Student: The target is a nuclear transport factor 2 family protein from Acetobacteraceae, with this sequence: MDFAARKQLDPARRLQMLEDAEEIRWMKAYYAQVCDDKFTKDHVARPQEEIDAAVRPMVERVFAEDAVWGGSPNGEPPIQGREAIFQRLRISTWTFAMHYYVNPVIEVDGDRAHARWMLWEPCTAVDTNTAMWMSAVSEDDYIRTPAGWRLKNYVVHYKFLTPFDRPWTHR

The starting nanobody, numbered sequentially along its chain, is: EVQLVESGGGLVQTGDSLRLSCAASGSTSYIFSMAWFRQAPGKQRELVARVIGGEFPYYADFAKVRFTISRDTAKQTVYLQMSSLRPEDTAVYYCAVVRYSQLYWGQGTQVTVSS

Co-folded model of the target and the binder:
Amino acid sequence: MDFAARKQLDPARRLQMLEDAEEIRWMKAYYAQVCDDKFTKDHVARPQEEIDAAVRPMVERVFAEDAVWGGSPNGEPPIQGREAIFQRLRISTWTFAMHYYVNPVIEVDGDRAHARWMLWEPCTAVDTNTAMWMSAVSEDDYIRTPAGWRLKNYVVHYKFLTPFDRPWTHR
Amino acid sequence: EVQLVESGGGLVQTGDSLRLSCAASGSTSYIFSMAWFRQAPGKQRELVARVIGGEFPYYADFAKVRFTISRDTAKQTVYLQMSSLRPEDTAVYYCAVVRYSQLYWGQGTQVTVSS
Repeated sequence: MDFAARKQLDPARRLQMLEDAEEIRWMKAYYAQVCDDKFTKDHVARPQEEIDAAVRPMVERVFAEDAVWGGSPNGEPPIQGREAIFQRLRISTWTFAMHYYVNPVIEVDGDRAHARWMLWEPCTAVDTNTAMWMSAVSEDDYIRTPAGWRLKNYVVHYKFLTPFDRPWTHR
Repeated sequence: EVQLVESGGGLVQTGDSLRLSCAASGSTSYIFSMAWFRQAPGKQRELVARVIGGEFPYYADFAKVRFTISRDTAKQTVYLQMSSLRPEDTAVYYCAVVRYSQLYWGQGTQVTVSS
């Protein structure tokens, strides 16, 4: 629905759509913050107990019970279910990472929503301890539950994943 | 635990080709990347090539024209196809695997390139 058409909607419905988009933006930011906070300022992983204490509440708040997580570049199949997602996300494949989800397009349709995010992610490779970077698109599906919005399907489409000093044109 | 076994090294002449293999066994779920490193006598170990998943290869400058890395995800095996070999490629070649955030090494396989 374009913005001109939105102006014709009942004010309460317009307010709900704005609040829905804000909750979805907050959920994505929360996911990114918890993932990034796995690492100290010295670019080493925090103790597993601290990681688990942050990741489990985030997984419970952000993901639907039967959610699918397809965020790994390593070719592994998508992961289904909150507990499996927790077990995946409590472990990092980098020694440092920052998730910049930017330029969202969020479309709310009743009790469902879709969001497309651009991802920019500096990170450190384990094997060489060297800077890497990636660009990707996140395609997310959301569902409204009695307890709030939940991420139902998370899929990442990588544009590139290269060492920082060998950018995307240097393969 | 992940166990890595390299094979395919040997003595060859300048201009020859070799194909190195590294099979991963044991706990092979969630292997993030597989790589080849090499170490010549008196030198530090250096990355030759890495593949993340099956689709994101990276090569050191000396390797990117002459060497090809590939991964067979069903066999959890990484290959290094080396062509136009030169005496300066003489080294022990090591397989490396990142599983989650842990790095595992193979025992190495010797490649010797004679004039």

Tutor: Every structure and outcome here comes from a prediction model, and none is an experimental measurement.

Student: The first candidate combines R50L and Y59D in the binder's CDR2. How does it fare?

Tutor: Predicted affinity falls, so the starting design remains the incumbent, our best so far. Neither sequence can be placed on the target with confidence, which leaves no reliable contacts to explain the difference.

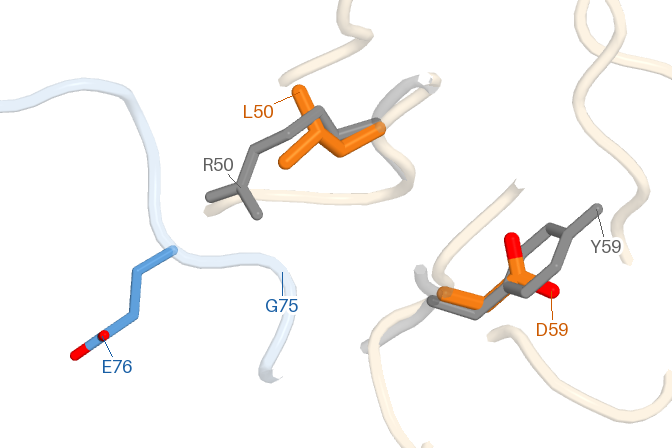
R50L and Y59D near target Gly75 and Glu76, with the old binder laid onto the new pose, old side chains in gray, new ones in orange and target residues in blue. Each close-up shows one of several predicted models, with close polar atoms joined by dashes; only those that persist from model to model count as bonds in the text.

Student: What about G53L with Y58D, also in CDR2?

Tutor: That brings a large predicted gain, and both replacements carry forward. A defined pose emerges, in which binder Leu53 rests against target Tyr158 and Leu161, offering a nonpolar side chain that glycine lacks. Binder Asp58 lies against target Pro163 and forms a salt bridge with target Arg166, which neutral tyrosine could not do. Either replacement or both may be responsible.

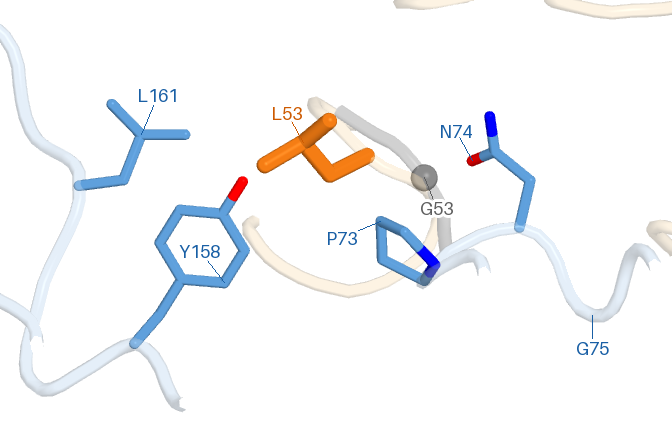
G53L beside target Pro73, Asn74, Gly75, Tyr158 and Leu161.

Student: Next come F32N in CDR1 and Y100G in CDR3.

Tutor: The pair is predicted to be beneficial and joins the incumbent. Binder Asn32 touches target Thr93, as phenylalanine did. Binder Tyr100 leaned on target Ile91, whereas glycine only grazes Ile91, Ser92, Thr93 and Val126. Elsewhere, binder Glu55 gains a hydrogen bond to target Ser72 and contact with Asn74. Shedding the bulky rings may let the loops settle differently, though their effects cannot be separated.

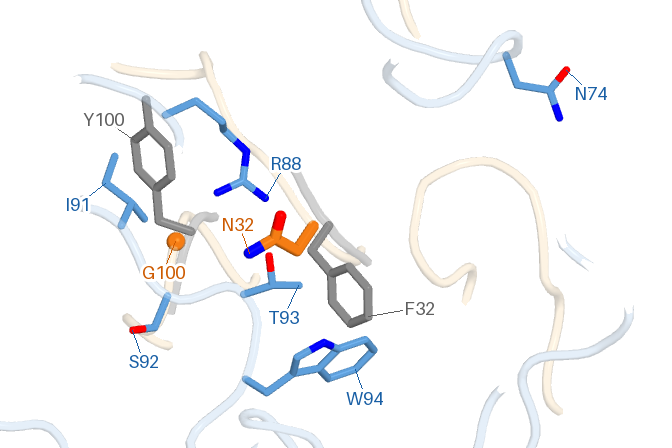
Y100G and F32N with target Asn74, Arg88 and Ile91 through Trp94.

Student: How do N32F, R50Y and Y59V do together?

Tutor: They are computed to be strongly unfavorable, and the pose becomes uncertain. In the incumbent, binder Arg50 forms a salt bridge with target Asp127 and a hydrogen bond to Thr128, despite the like charge of target Arg166 nearby. Tyrosine cannot keep that salt bridge, a plausible cost. But the candidate also restores the ring beside target Thr93 and changes binder Tyr59, which skims Arg166, so the blame may be shared.

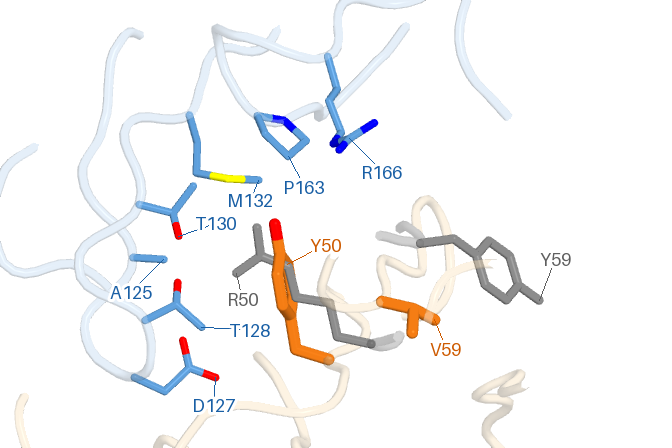
R50Y and Y59V with target residues including Asp127, Thr128 and Arg166.

Student: And I52M in CDR2, with S101L and L103V in CDR3?

Tutor: Predicted affinity rises, and this candidate becomes the incumbent. Binder Ile52 met target Leu161, while the longer, flexible methionine also reaches Trp94 and Met132. Binder Leu101 gives up serine's backbone hydrogen bond to target Ser92, but stays against that residue and adds Thr95. Binder Val103 keeps leucine's contact with target Asp127 and adds Val126. Broader nonpolar packing is a reasonable explanation for the set.

Student: Does anything else shift?

Tutor: Binder Glu55 loses its links to target Ser72 and Asn74. Instead, binder Ile31 and Leu53 make backbone hydrogen bonds to Asn74, and Leu53 meets target Pro73.

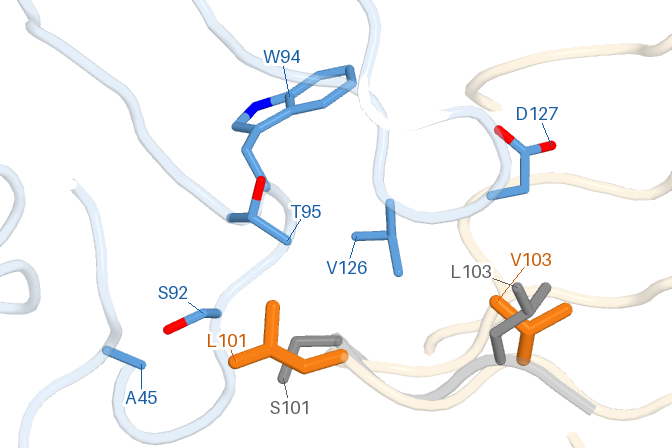
S101L and L103V with target Ala45, Ser92, Trp94, Thr95, Val126 and Asp127.

Student: What happens with F56M and Y59Q in CDR2?

Tutor: There is a large predicted loss, so the incumbent stands. Its Phe56 nestles against target Tyr158, Phe160 and Leu161, while its Tyr59 only brushes target Arg166. The candidate has no dependable pose, so we cannot see whether methionine fits that hydrophobic patch or tell which replacement does the harm.

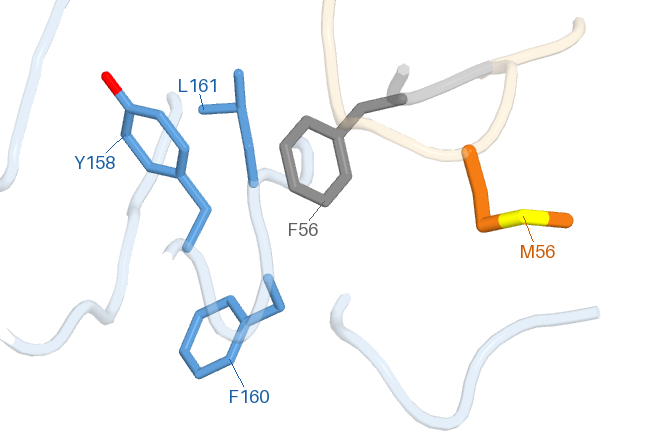
F56M laid onto the earlier design's pose, by target Tyr158, Phe160 and Leu161.

Student: Suppose D58E accompanies F56M and Y59Q.

Tutor: This too is predicted to be strongly deleterious, with no reliable placement. Glutamate keeps the charge that binder Asp58 presents to target Arg166, but its extra methylene could spoil the fit beside target Pro163. Since the other two replacements fare badly without it, this says little about glutamate itself.

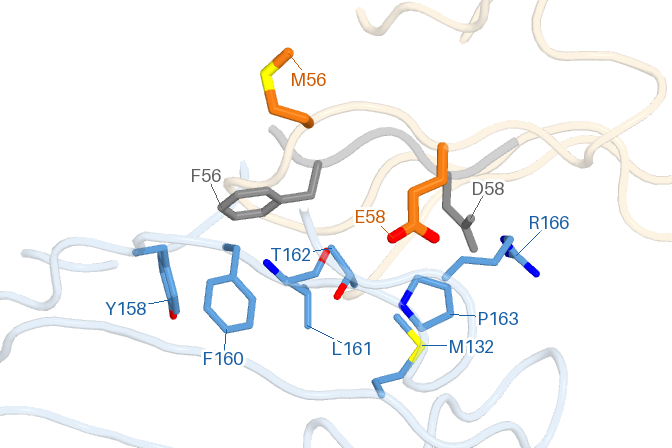
F56M and D58E laid onto the earlier design's pose, with target residues including Phe160, Pro163 and Arg166.

Student: And just F56M and D58E, leaving binder Tyr59 alone?

Tutor: Predicted affinity again falls far below the incumbent's, and the pose is unresolved. Y59Q is therefore not required for a loss. This pair alters both the packing against target Tyr158, Phe160 and Leu161 and the partner of target Arg166, and either change could matter.

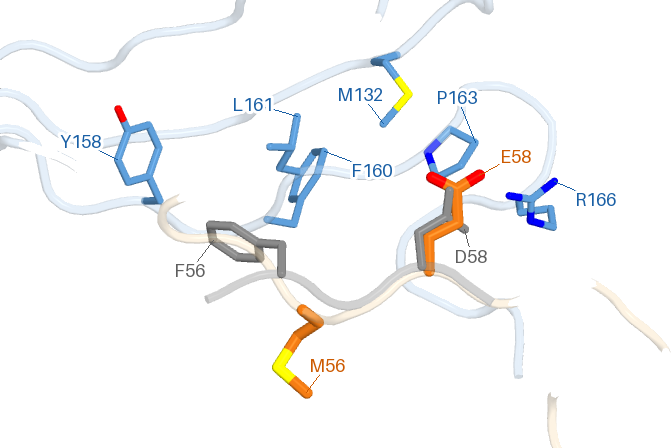
F56M and D58E laid onto the earlier design's pose, near target Met132, Tyr158, Phe160, Leu161, Pro163 and Arg166.

Student: What if D58E is paired with P57A?

Tutor: The result is a steep predicted loss, again without a trustworthy pose. Binder Pro57 has no consistent contact with the target, though proline does restrict a loop's backbone. D58E recurs in these losses, which suggests that the salt bridge to target Arg166 depends on side-chain length as well as charge. That remains an inference, because D58E never appears alone.

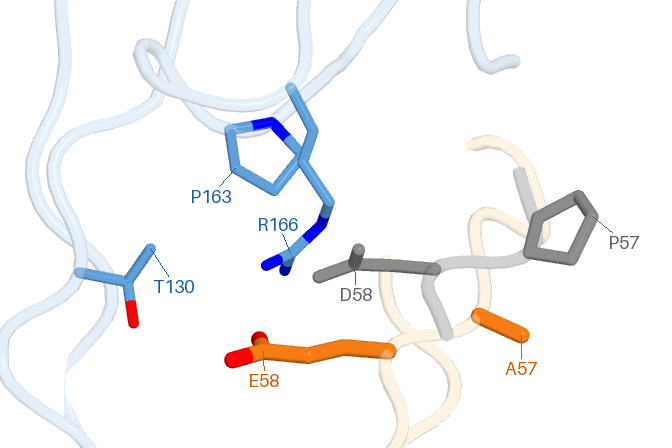
D58E and P57A with target Thr130, Pro163 and Arg166.

Student: How about Y30W and A35D in CDR1, together with R50Y?

Tutor: That combination is computed to be highly unfavorable, and its placement is uncertain. Binder Tyr30 lies along target Arg88 and Ile91, with a backbone hydrogen bond to Glu76, and tryptophan might crowd that spot. Binder Ala35 sits at the edge of target Asp127, so aspartate would bring like charges together just as the salt bridge from binder Arg50 disappears. Any of these could contribute.

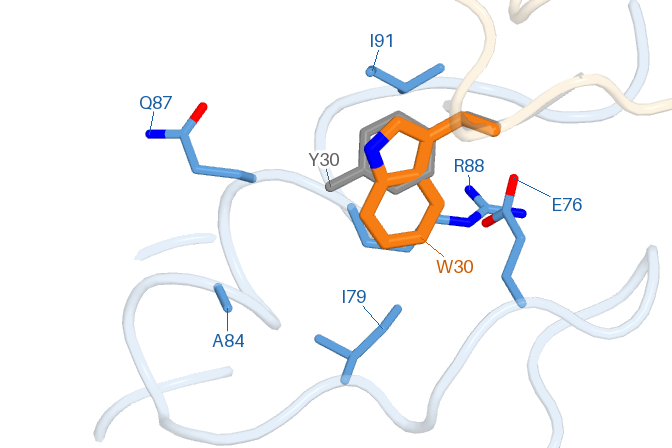
Y30W laid onto the earlier design's pose, with target residues including Glu76, Arg88 and Ile91.

Student: What does F56M do alongside P57A?

Tutor: This pairing is computed to be favorable, and both enter the incumbent. Binder Met56 covers target Tyr158, Phe160 and Leu161, as phenylalanine did, and Ala57, like proline, makes no lasting contact. Binder Arg50 gains contact with target Met132, and binder Glu55 recovers its links to Ser72 and Asn74. Binder Ile31 and Leu53 lose their backbone bonds to Asn74, and Leu53 leaves Pro73.

Student: How does that square with the earlier candidates?

Tutor: Each losing candidate with F56M or P57A also carried D58E, Y59Q or both. Suspicion thus shifts toward those two, although methionine might instead need the backbone freedom that alanine allows next door.

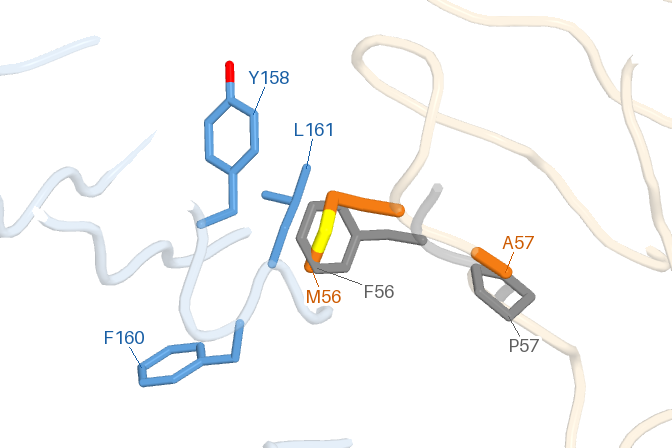
F56M and P57A with target Tyr158, Phe160 and Leu161.

Student: Now take Y30G, E55S and L101E, one in each CDR.

Tutor: They are predicted to be deleterious and are not kept, though the pose survives. Binder Gly30 merely grazes target Arg88 and loses tyrosine's contact with Ile91. Binder Glu55 bonded to target Ser72 and lay against Asn74, Gly75 and Tyr158, whereas serine holds only Asn74, hydrogen bonding to its backbone. Binder Glu101 stays by target Ser92 but trades Thr95 for Ala45. Thinner packing probably accounts for the combined loss.

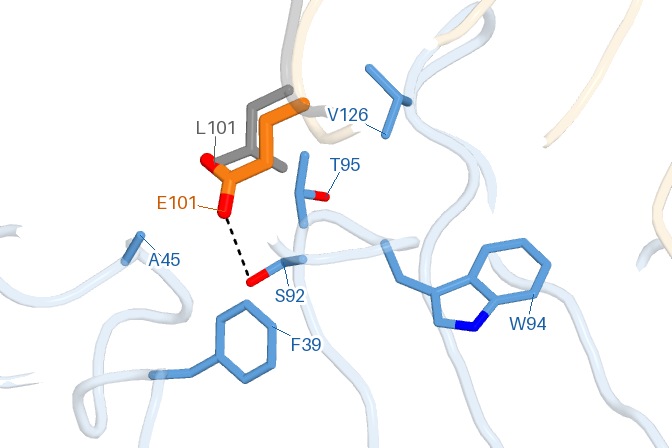
L101E with target Phe39, Ala45, Ser92, Trp94, Thr95 and Val126.

Student: What is the outcome for S33R, E55N and V98I?

Tutor: Predicted affinity falls sharply, and no clear pose remains. Binder Ser33 sits just within reach of target Asp127, so arginine might seem a natural partner, but it may lack room. Asn55 is shorter than the glutamate that reaches target Ser72, and Ile98 enlarges a binder valine already against target Val126 and Asp127. These are possible causes, none isolated.

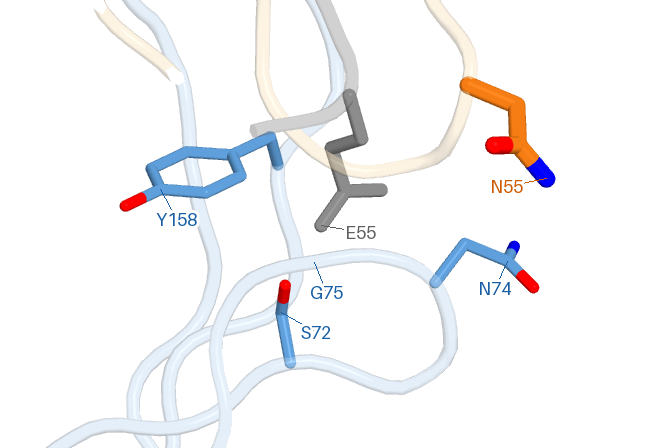
E55N laid onto the earlier design's pose, by target Ser72, Asn74, Gly75 and Tyr158.

Student: And R50K with V98S?

Tutor: A large predicted loss follows, with the binder's position in doubt. Lysine keeps the positive charge but lacks the broad guanidinium group of binder Arg50, which engages target Asp127 and Thr128 while the residue also touches Met132. Serine takes away the nonpolar surface that binder Val98 offers target Val126. Both replacements act around Asp127, so charge alone seems insufficient there.

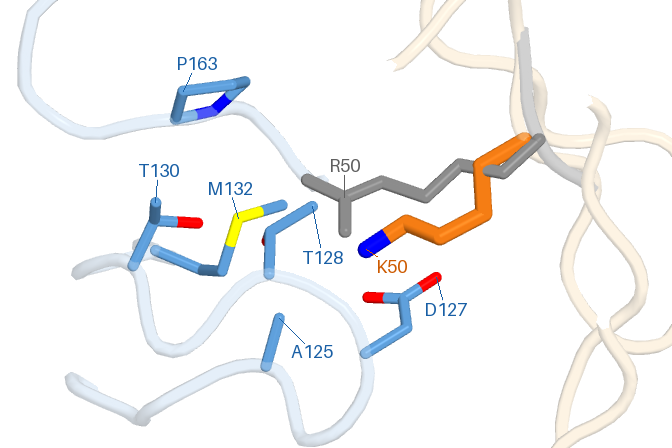
R50K laid onto the earlier design's pose, with target residues including Asp127, Thr128 and Met132.

Student: What of D58W and V98Y?

Tutor: The two are computed to be very unfavorable and yield no convincing pose. Tryptophan cannot replace the salt bridge from binder Asp58 to target Arg166, and tyrosine may be too large for the space binder Val98 occupies by target Val126 and Asp127. With isoleucine and serine also appearing in losing candidates, valine may suit position 98 in both size and character, though it never changes alone.

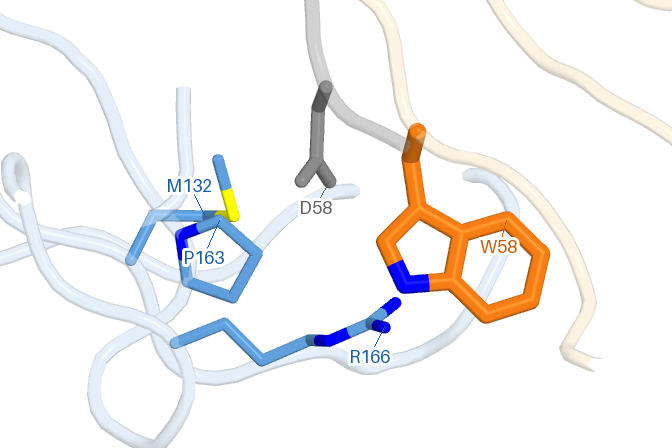
D58W with target Met132, Pro163 and Arg166.

Student: How do N32Y, E55K and L101F compare with the incumbent?

Tutor: They are predicted to be severely deleterious, and the pose is lost. In the incumbent, binder Asn32 hydrogen bonds to the backbone of target Thr93, a geometry tyrosine is unlikely to match. Lys55 reverses the binder's charge beside target Ser72 and cannot accept a hydrogen bond as glutamate does. Phe101 puts a rigid ring where leucine fits against target Ser92 and Thr95. Their separate costs are unknown.

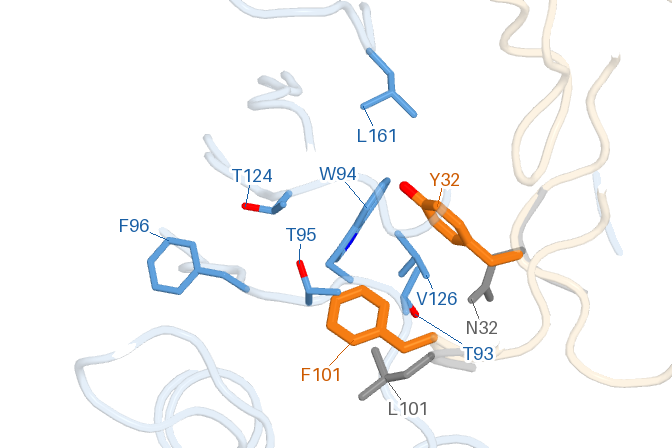
L101F and N32Y laid onto the earlier design's pose, with target residues including Thr93, Trp94 and Thr95.

Student: Which design comes out best overall?

Tutor: The incumbent formed by adding F56M and P57A, which also carries F32N, I52M, G53L, Y58D, Y100G, S101L and L103V. It shows a large predicted gain over the start and has a confidently modelled interface.

Its sequence is: EVQLVESGGGLVQTGDSLRLSCAASGSTSYINSMAWFRQAPGKQRELVARVMLGEMADYADFAKVRFTISRDTAKQTVYLQMSSLRPEDTAVYYCAVVRGLQVYWGQGTQVTVSS

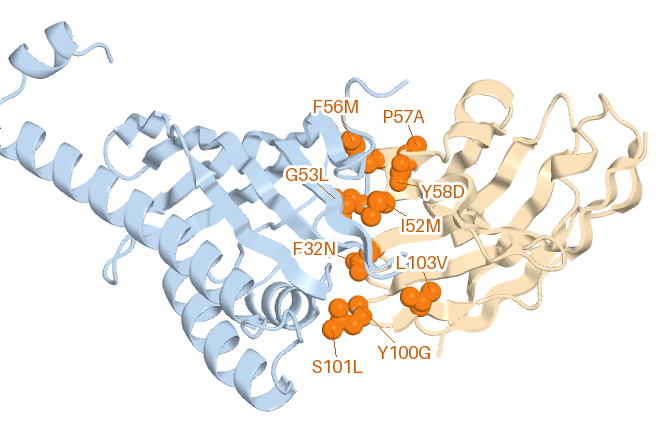
The whole final complex, with the target in pale blue, the binder in pale orange and side chains that differ from the start as orange spheres.

Student: So what does this target want from a binder?

Tutor: The predictions favor a nonpolar CDR2 surface, with Met52, Leu53 and Met56 spread over target Trp94, Met132, Met134, Tyr158, Phe160 and Leu161. Around it they favor well-matched polar side chains: binder Arg50 for target Asp127 and Thr128, Asp58 for Arg166, Glu55 for Ser72, and Asn32 for the Thr93 backbone.

They also favor aliphatic CDR3 residues, Val98 and Val103 against target Val126 and Asp127, and Leu101 against Ser92 and Thr95. Binder Tyr30 covers target Arg88 and Ile91, and the backbone of binder Tyr59 bonds to target Arg166. The framework contributes too: Phe37 and Leu47 meet target Thr128, Asp61 and Lys64 bond to target His170, and Arg71 pairs with target Glu76.

Student: And what should a designer avoid?

Tutor: The predictions disfavor candidates that replace binder Arg50 or Asp58, even with the same charge, that alter Tyr30, Glu55, Tyr59 or Val98, or that put aromatic rings at binder positions 32 or 101. Because replacements always come in groups, these warnings are firmer for the combinations than for any single residue.